Designing a minibinder against a bacterial HepT-like protein

The target is a HepT-like domain-containing protein from bacteria.

Target sequence: MNSKLLKLAQEIKLEISFLEISIERSLLGWQRYLESNDQLYLDSVALGLHNFYSGLERLFEKVAKVVDGSLPSGANWHQLLLEQISLENPERRPALISVESRKALEEYRGLRHVVRNVYAFQLEPEKLRLLVESAPSIFTQIKTECLAFASFLEH

Starting binder sequence: QSEDEELLEALRSAHRAISRIVFNALKYLDNYDDDDDDDDDDDDDDDDFDDDELYDLARRLMDDYLQFAFFFFELMDLLEQRIAERRAAQ

Structure prediction before any mutation:
Amino acid sequence: MNSKLLKLAQEIKLEISFLEISIERSLLGWQRYLESNDQLYLDSVALGLHNFYSGLERLFEKVAKVVDGSLPSGANWHQLLLEQISLENPERRPALISVESRKALEEYRGLRHVVRNVYAFQLEPEKLRLLVESAPSIFTQIKTECLAFASFLEH
Amino acid sequence: QSEDEELLEALRSAHRAISRIVFNALKYLDNYDDDDDDDDDDDDDDDDFDDDELYDLARRLMDDYLQFAFFFFELMDLLEQRIAERRAAQ
């Protein structure tokens, strides 16, 4: 029907497959860290989790732009974007993600600052542990929600 | 034996340098594309080509880095196993 929405649905499905790879590699890096205490693996974990969040955020931007016709602006736009896509837009779409998924992603949004400022801050294994160990269950939930939304777009 | 250990250290050093470059590129791209939460927004409806292309290139850089890191981890694991087996045989 609407070719723009069908294209978006396919982009969602493709991005989900890339995000799955990012999570799997972050978990592998974390396992190697636990076995070796080698800081090199923490860098890879942090970068893999950052890639996971950045890919999701870009996907959410595309949905907001294509479906809602508006993107948040201002200093808090990253947070406002998560809020926007977690609420239904009664005339256009259901909520893309649940409130639970939005709250979980707020923890990953903070990782953006950690990666950006790695020279100023040491990577803290305990902060990465929480993010990497929860990532499979959070991704499974978000994957289900995003694929249901892709199905909505196709119909 | 000594060659395996030298190669392992060289691979570690190379990966460390590459990860540092990737961190710096992400820092630069995040600062350029959108600033901290407390910055002047310069939003326009022209979310065009340049921003999308820059994001796509950054994403490809990250995907390639993760693939590269994975191959390095596999090679390092192999070298560490060979070193450990040779030490145990002595």
């Amino acid at each position: 029907m609407n070719s723009k929405l069908l294209k978006l649905a396919q982009e969602i499905k493709l991005e989900i497959s890339f995000l799955e790879i990012s999570i799997e590699r972050s978990l592998l890096g974390w396992q190697r860290y636990l076995e070796s205490n080698d800081q090199l693996y923490l860098d890879s974990v942090a970068l893999g989790l950052h890639n996971f969040y950045s890919g999701l955020e870009r996907l959410f931007e595309k949905v907001a732009k294509v479906v809602d016709g508006s993107l948040p602006s201002g200093a808090n736009w990253h947070q406002l974007l998560l809020e926007q896509i977690s609420l239904e837009n009664p005339e256009r779409r259901p909520a893309l993600i649940s409130v639970e998924s939005r709250k979980a992603l707020e923890e990953y949004r903070g990782l953006r600052h950690v990666v950006r400022n790695v020279y100023a801050f040491q990577l803290e294994p305990e902060k990465l542990r929480l993010l990497v160990e929860s990532a499979p269950s959070i991704f499974t939930q978000i994957k289900t929600e995003c694929l249901a939304f892709a199905s909505f777009l196709e119909h | 034996q000594s060659e395996d250990e030298e190669l392992l250290e060289a691979l570690r050093s190379a990966h460390r340098a590459i990860s540092r470059i990737v961190f710096n590129a992400l820092k630069y791209l995040d600062n350029y594309d959108d600033d901290d939460d407390d910055d002047d927004d310069d939003d326009d409806d022209d979310d065009d080509f340049d921003d999308d292309e820059l994001y796509d290139l950054a994403r490809r850089l990250m995907d390639d880095y993760l693939q590269f890191a994975f191959f390095f981890f596999e090679l390092m694991d192999l070298l560490e196993q060979r070193i450990a087996e040779r030490r145990a045989a002595q």

All structures and outcomes described here are computed predictions, and none comes from an experiment.

Trial 1 makes the substitutions D38P, D41N and D47L in the starting design, the first incumbent. All three aspartates lie in the binder's loop, without lasting contact with the target. Predicted binding is essentially unchanged, and the incumbent stays. The new residues make no steady contacts either, which probably explains the tolerance.

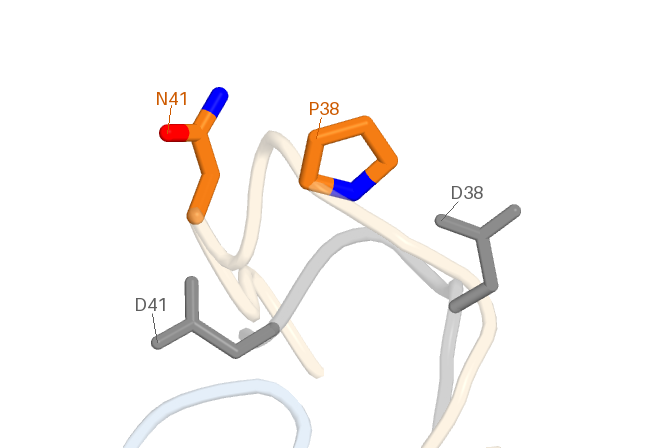
D41N and D38P, with the old binder laid onto the new pose, old side chains gray and new ones orange; no target residue (blue in these close-ups) is near enough to appear. Only one of the repeated predictions is pictured each time, with dashes for its possible hydrogen bonds; a bond that most other predictions lack is treated as absent in the text.

Trial 2 combines F23E, D39E, M62L and Q67A. In the binder's first helix, Phe23 rests against target Asp43, Leu47, Val115 and Val118. In its second, Met62 meets target Leu47 and Asn51, and Gln67 hydrogen-bonds to target Arg25. Loop residue Asp39 has no partner. Computed binding goes down, and the variant cannot be placed reliably. A carboxylate in a largely nonpolar pocket, beside an aspartate, is a plausible cause.

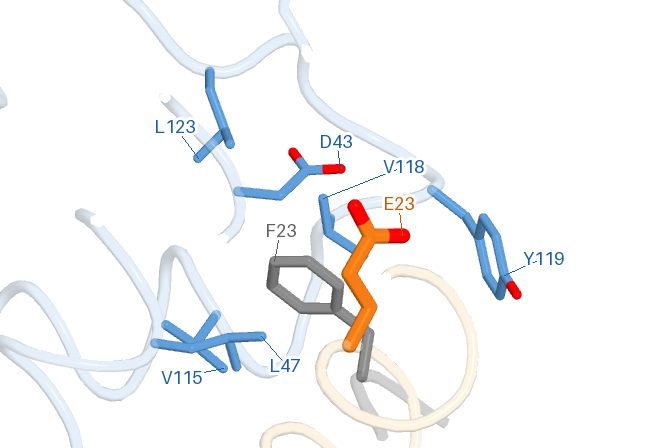
F23E laid onto the incumbent's pose, near target Asp43, Leu47, Val115 and Val118.

Trial 3 changes the same phenylalanine with F23M, adding D38E and D52Q at binder positions that do not engage the target. The variant comes out behind in the prediction, with an uncertain pose. Methionine is nonpolar but flexible, so the pocket may need the broad, rigid face of a ring.

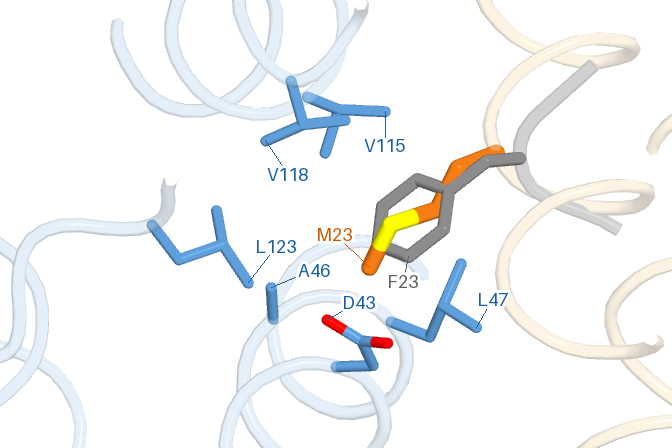
F23M among target Asp43, Ala46, Leu47, Val115 and Val118.

Trial 4 makes F23N, D34E and D52E. Besides Phe23 and the unengaged Asp52, this alters binder Asp34, which forms a salt bridge with target Arg112. The set is predicted to weaken binding, and no dependable pose emerges. Both glutamates preserve charge, so suspicion falls on asparagine, which is small and polar for a hydrophobic pocket.

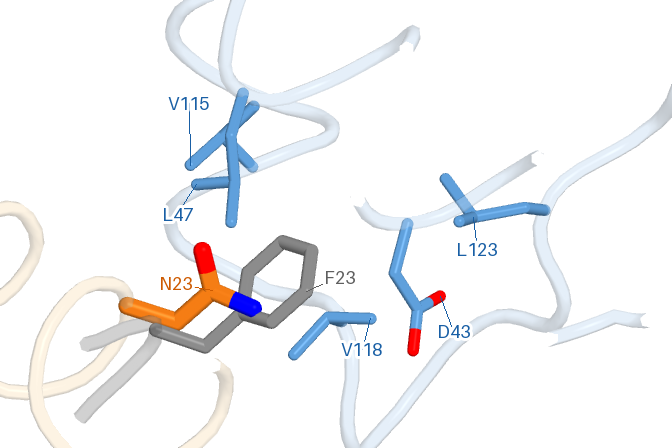
F23N laid onto the incumbent's pose, near target Asp43, Leu47, Val115 and Val118.

Trial 5 introduces K27M, D30N, L66M and F73M. Binder Lys27 and Asp30 lie against target Arg116, Leu66 against target Gly48 and Asn51, and Phe73 against target Arg32, Tyr41 and Ser44. Predicted binding is reduced. The pose is too uncertain to read, and lost charges or looser packing could each be responsible.

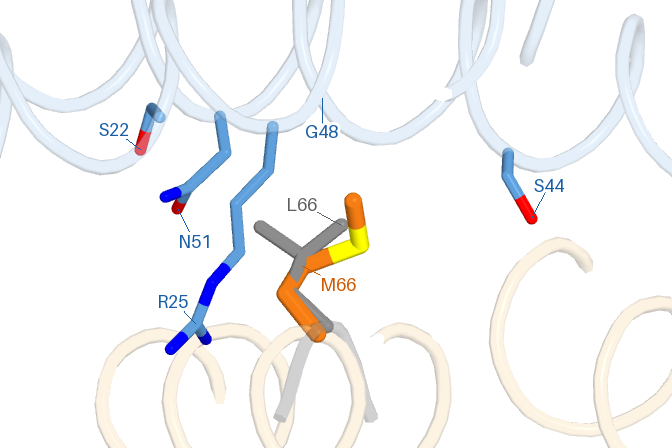
L66M laid onto the incumbent's pose, near target Arg25, Ser44, Gly48 and Asn51.

Trial 6 makes D41Q, D52Q and Y55E. Of these binder residues only Tyr55 reaches the target, grazing Arg58. The substitutions are predicted to be tolerated, without displacing the incumbent. None of the new side chains finds a steady partner, suggesting that these positions contribute little, although some contacts elsewhere rearrange.

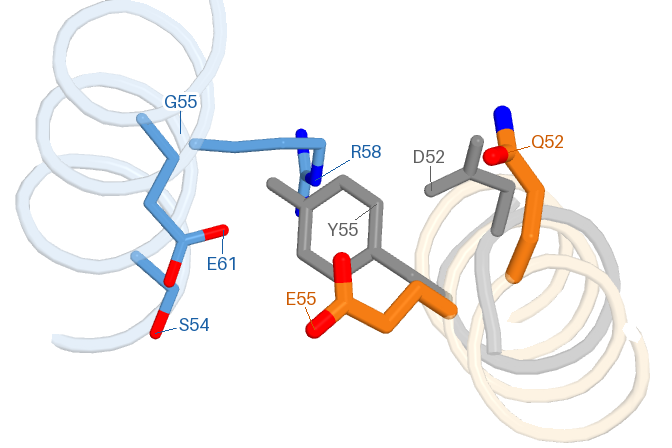
Y55E and D52Q near target Ser54, Gly55, Arg58 and Glu61.

Trial 7 returns to binder Asp52 and Tyr55 with D52H and Y55R, and adds F70P in the second helix, where Phe70 leans on target Leu28. Predicted binding is greatly improved, and all three substitutions pass into the new incumbent. Pro70 touches target Arg25 as well as Leu28, while His52 and Arg55 make no steady contact. The pose shifts: binder Arg12 gains target Leu40 and binder Asp30 pairs with target Arg112, while binder Arg20 and Asn24 lose their hold on target Tyr119. Proline usually disturbs a helix, but here its compact ring may let the binder settle more favorably. The two accompanying changes also make the acidic binder less negative, so proline cannot take sole credit.

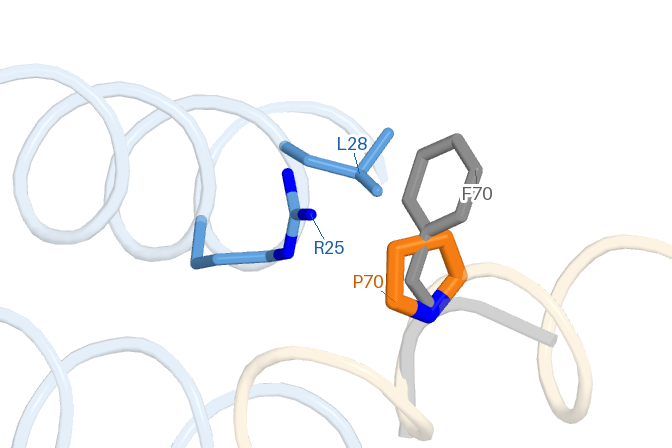
F70P beside target Arg25 and Leu28.

Trial 8 applies R12L, R16Q, Y65P and D77N to this incumbent. Binder Arg12 and Asp77 form salt bridges with target Asp38 and Arg32, respectively. Binder Arg16 skims target Leu40, and Tyr65 covers target Ser44 and Leu47. Computed binding goes down sharply, leaving no trustworthy pose. Removing both salt bridges while replacing an aromatic contact with another helical proline offers several likely causes.

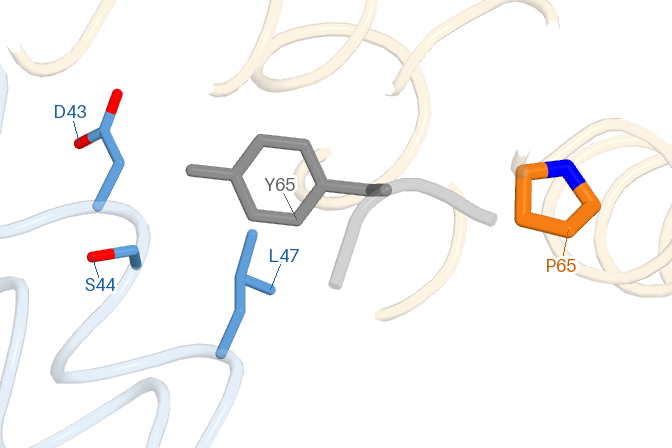
Y65P laid onto the incumbent's pose, near target Asp43, Ser44 and Leu47.

Trial 9 makes N31D, D37H, M62E and Y65F. Binder Asn31 and Asp37 have no steady partners, while Met62 and Tyr65 both touch target Leu47, along with Asn51 and Ser44 respectively. The variant comes out ahead in the prediction and becomes the incumbent, carrying all four substitutions. Glu62 keeps the methionine's contacts and adds a hydrogen bond to target His50. Phe65 stays on target Leu47, and Asp31 remains free. From the loop, His37 hydrogen-bonds to the backbone of target Pro72 and lies against Ser73 and Trp77. Glutamate may suit position 62 because its methylene groups can cover leucine while its tip meets histidine, though its share of the gain is unknown.

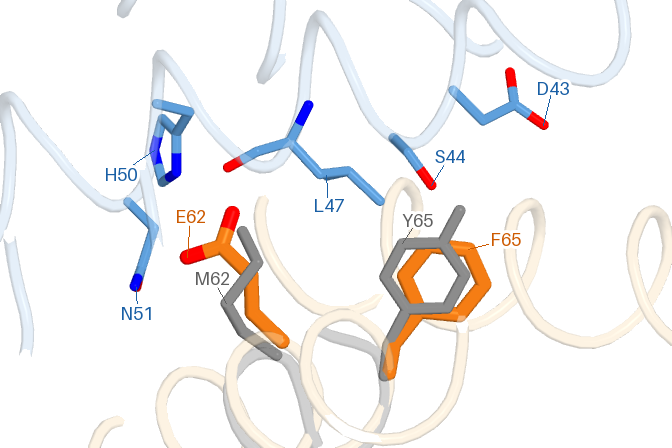
M62E and Y65F near target Ser44, Leu47, His50 and Asn51.

Trial 10 combines D30E, D63Y, F65N and F73Q. Binder Asp30 now pairs with target Arg116, and Asp63 hydrogen-bonds to target Asn51. Binder Phe65 covers target Leu47, and Phe73 sits against target Leu28, Arg32 and Tyr41. The combination is predicted to be severely damaging, and its placement is unreliable. Trading two aromatic rings for amides probably leaves nonpolar target surface poorly covered.

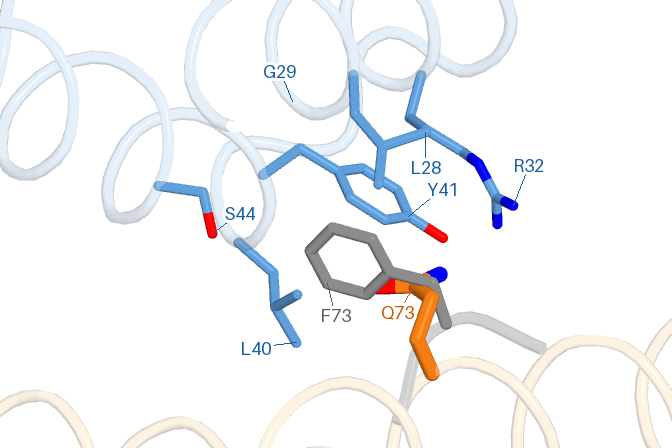
F73Q laid onto the incumbent's pose, near target Leu28, Arg32, Tyr41 and Ser44.

Trial 11 makes L26R, H37R and F65L. Binder Leu26 touches target His50, His37 meets the stretch from target Pro72 to Trp77, and Phe65 lies on target Leu47. Predicted binding is much reduced, with no clear pose. Arginine at position 26 would bring positive charge near target Arg116, and leucine may be an inadequate stand-in for the ring at 65.

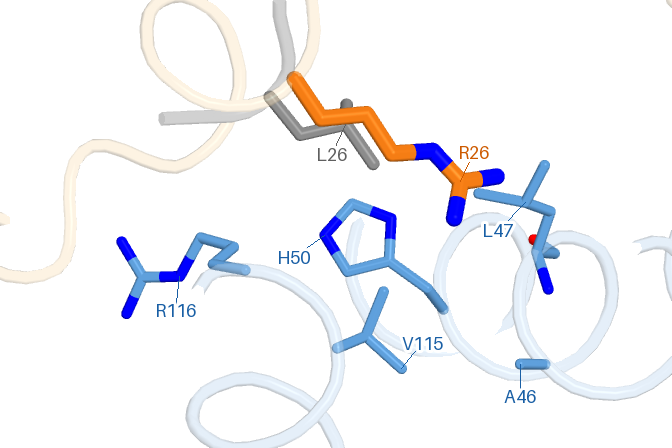
L26R laid onto the incumbent's pose, near target Leu47, His50, Val115 and Arg116.

Trial 12 introduces H15F, F23L, D36L and R86A. Binder His15 contacts target Leu40, and Phe23 occupies its pocket, which now includes target Ala46. Asp36 and Arg86 have no partners. The variant falls far behind in the prediction. Phe15 keeps target Leu40, but Leu23 retains only Leu47 and Val115, giving up Asp43, Ala46 and Val118. Binder Asp30 also loses its salt bridge to target Arg116. Underfilling the pocket is a likely explanation, consistent with the earlier replacements of Phe23.

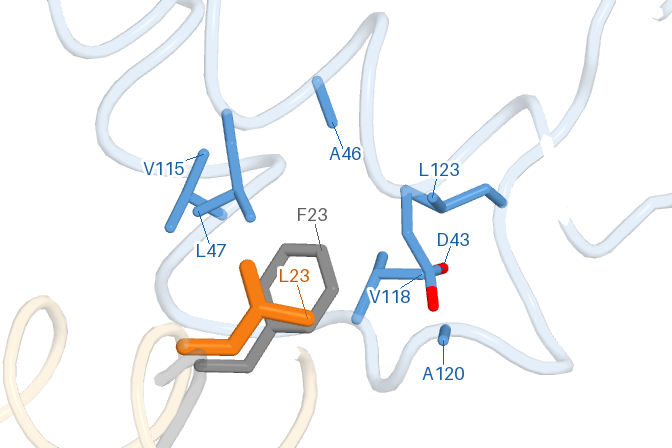
F23L among target Asp43, Ala46, Leu47, Val115 and Val118.

Trial 13 makes R12K, E62M and D63R. Binder Arg12 engages target Asp38 and Leu40, Glu62 spans target Leu47, His50 and Asn51, and Asp63 bonds to that same asparagine. These changes are predicted to weaken binding. Lys12 preserves the arginine's contacts, but Met62 touches only target Asn51, and Arg63 turns to target Glu15 and Phe18. The new salt bridge with Glu15 apparently fails to repay the lost hydrogen bonds to His50 and Asn51.

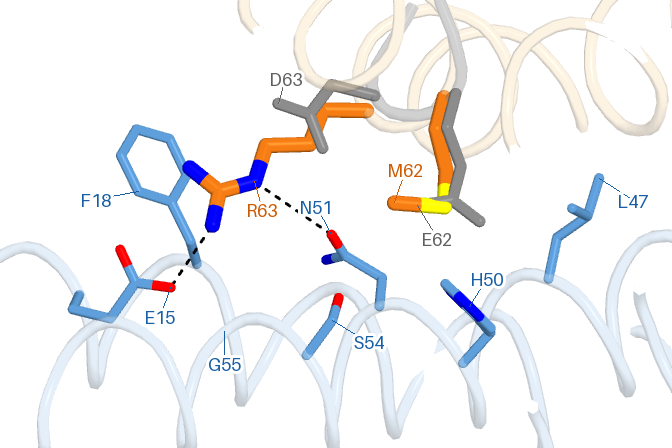
E62M and D63R near target Glu15, Phe18, His50 and Asn51.

Trial 14 combines N24F, D40N, F65A and F73Y. Binder Asn24 brushes target Tyr119, and Asp40 is free. Phe65 covers target Leu47, while Phe73 meets target Leu28, Arg32 and Tyr41. Computed binding drops steeply. Phe24 settles against target Tyr119, and Tyr73 keeps those three neighbors while adding a hydrogen bond to target Ser44. Ala65, however, hardly reaches Leu47. Losing that cover, along with several contacts elsewhere, may outweigh the additions.

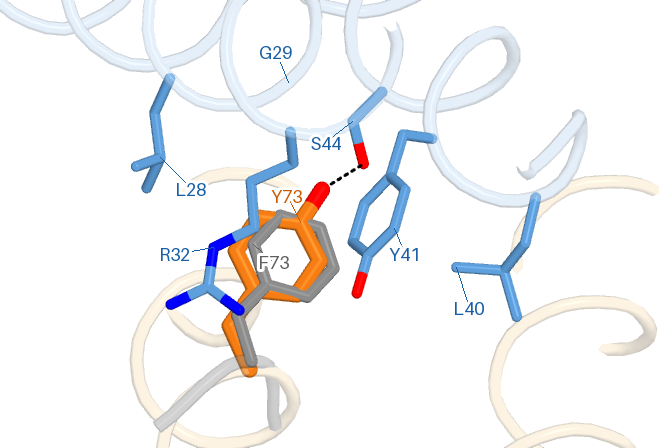
F73Y near target Leu28, Arg32, Tyr41 and Ser44.

Trial 15 makes S19K, V22F, K27W and D33W along the binder's first helix. Ser19 and Lys27 hydrogen-bond to target Asp43 and Tyr119, respectively, Val22 touches target Leu47, and Asp33 pairs with target Arg112. Predicted binding is greatly reduced, and the pose is unresolved. Larger side chains probably crowd this face while disrupting its polar pairings.

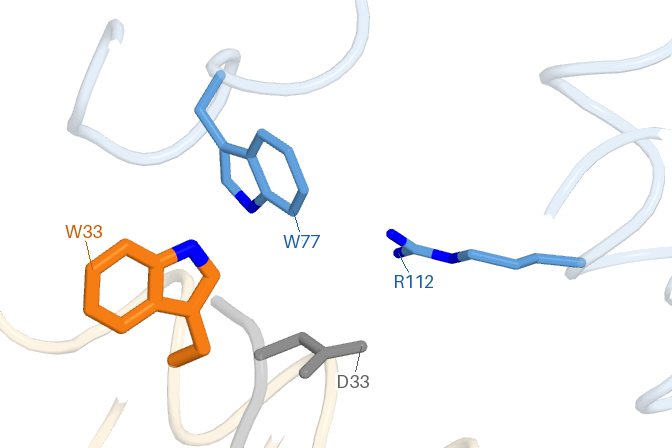
D33W near target Trp77 and Arg112.

Trial 16 introduces K27F, D33L, D34L and D77F. Binder Lys27 bonds to target Tyr119, Asp33 and Asp77 pair with target Arg112 and Arg32, and Asp34 lightly contacts target Trp77 and His78. The set is predicted to be highly damaging, and yields no credible pose. Nonpolar side chains cannot balance the arginines' charge, which may explain the loss.

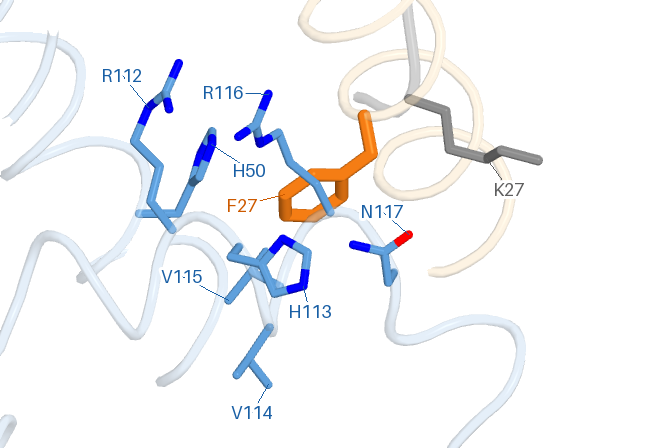
K27F laid onto the incumbent's pose, near target Arg112, Val115 and Arg116.

Trial 17 makes H37N, R59L and Q67N. Binder His37 touches target Pro72, Ser73 and Trp77, Arg59 lies against the like-charged target Arg58, and Gln67 grazes target Ile21 and Arg25. Predicted binding is about the same, so the incumbent stays. Asn37 loses the loop contacts, Leu59 meets target Arg58 without charge repulsion, and Asn67 hydrogen-bonds to target Arg25. Either the effects cancel or the His37 contacts matter little.

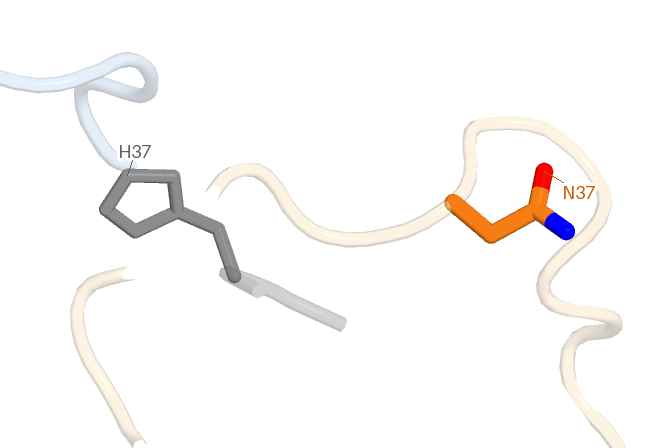
H37N with the old binder laid onto the new pose, and no target residue close enough to appear.

Trial 18 combines N24S, D34S and P70Y. Binder Asn24 only brushes target Tyr119, as Asp34 does target Trp77 and His78, while Pro70 sits against target Arg25 and Leu28. The variant comes out far behind in the prediction. Neither serine makes a steady contact, Tyr70 keeps only Leu28, and binder Leu66 loses its packing against Arg25. As with the original phenylalanine, a large ring at position 70 may prevent the seating that proline allows.

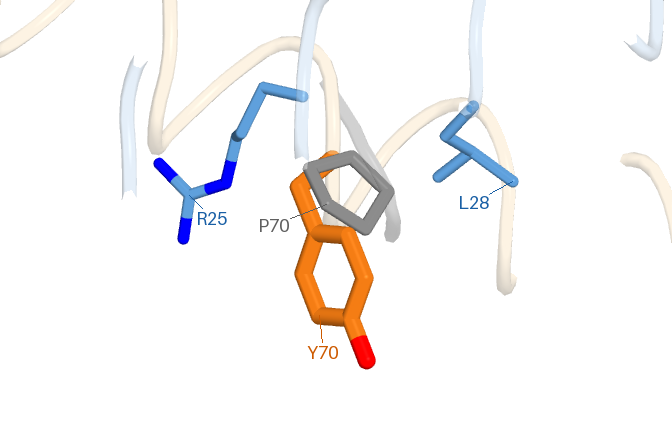
P70Y beside target Arg25 and Leu28.

The best design overall is the incumbent from trial 9, which carries N31D, D37H, D52H, Y55R, M62E, Y65F and F70P. Its predicted binding is far better than that of the starting design, and its interface is modelled with confidence.

Final binder sequence: QSEDEELLEALRSAHRAISRIVFNALKYLDDYDDDDHDDDDDDDDDDDFDDHELRDLARRLEDDFLQFAPFFFELMDLLEQRIAERRAAQ

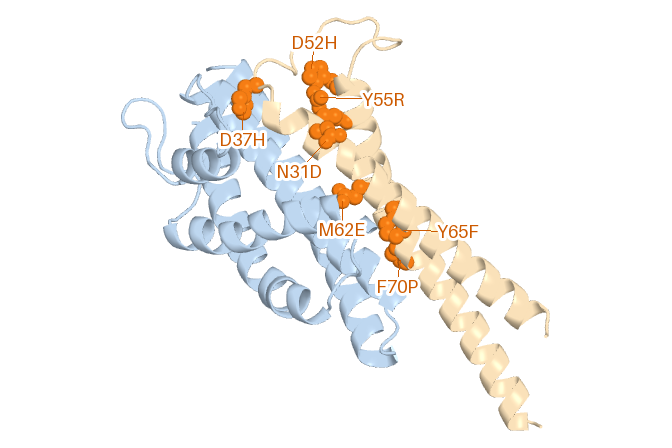
The final complex, with the target pale blue, the binder pale orange and side chains that differ from the start as orange spheres.

Because every trial changes several residues, preferences at single positions remain inferences. The predictions favor a binder that surrounds target Leu47 with Val22, Phe23, Phe65 and Leu66. Phenylalanine is preferred at binder position 23, where it also reaches target Val115 and Val118, and an aromatic ring at 65. Near target Arg25, Leu28, Arg32 and Tyr41, the favored pairing is a compact proline at 70 with phenylalanine at 73.

Around this core, the predictions favor matched polar partners: binder Asp30, Asp33 and Asp77 for target Arg116, Arg112 and Arg32, and a positive residue at 12 for target Asp38. Hydrogen bonds join binder Ser19, Lys27, Glu62 and Asp63 to target Asp43, Tyr119, His50 and Asn51, respectively. Loop positions 38, 41 and 47 appear permissive, and His37 may be replaceable. The changes to avoid, according to the predictions, are smaller or polar residues in place of the core rings, a bulky ring at 70, added bulk along the first helix's contact face, and nonpolar replacements for the salt-bridging residues.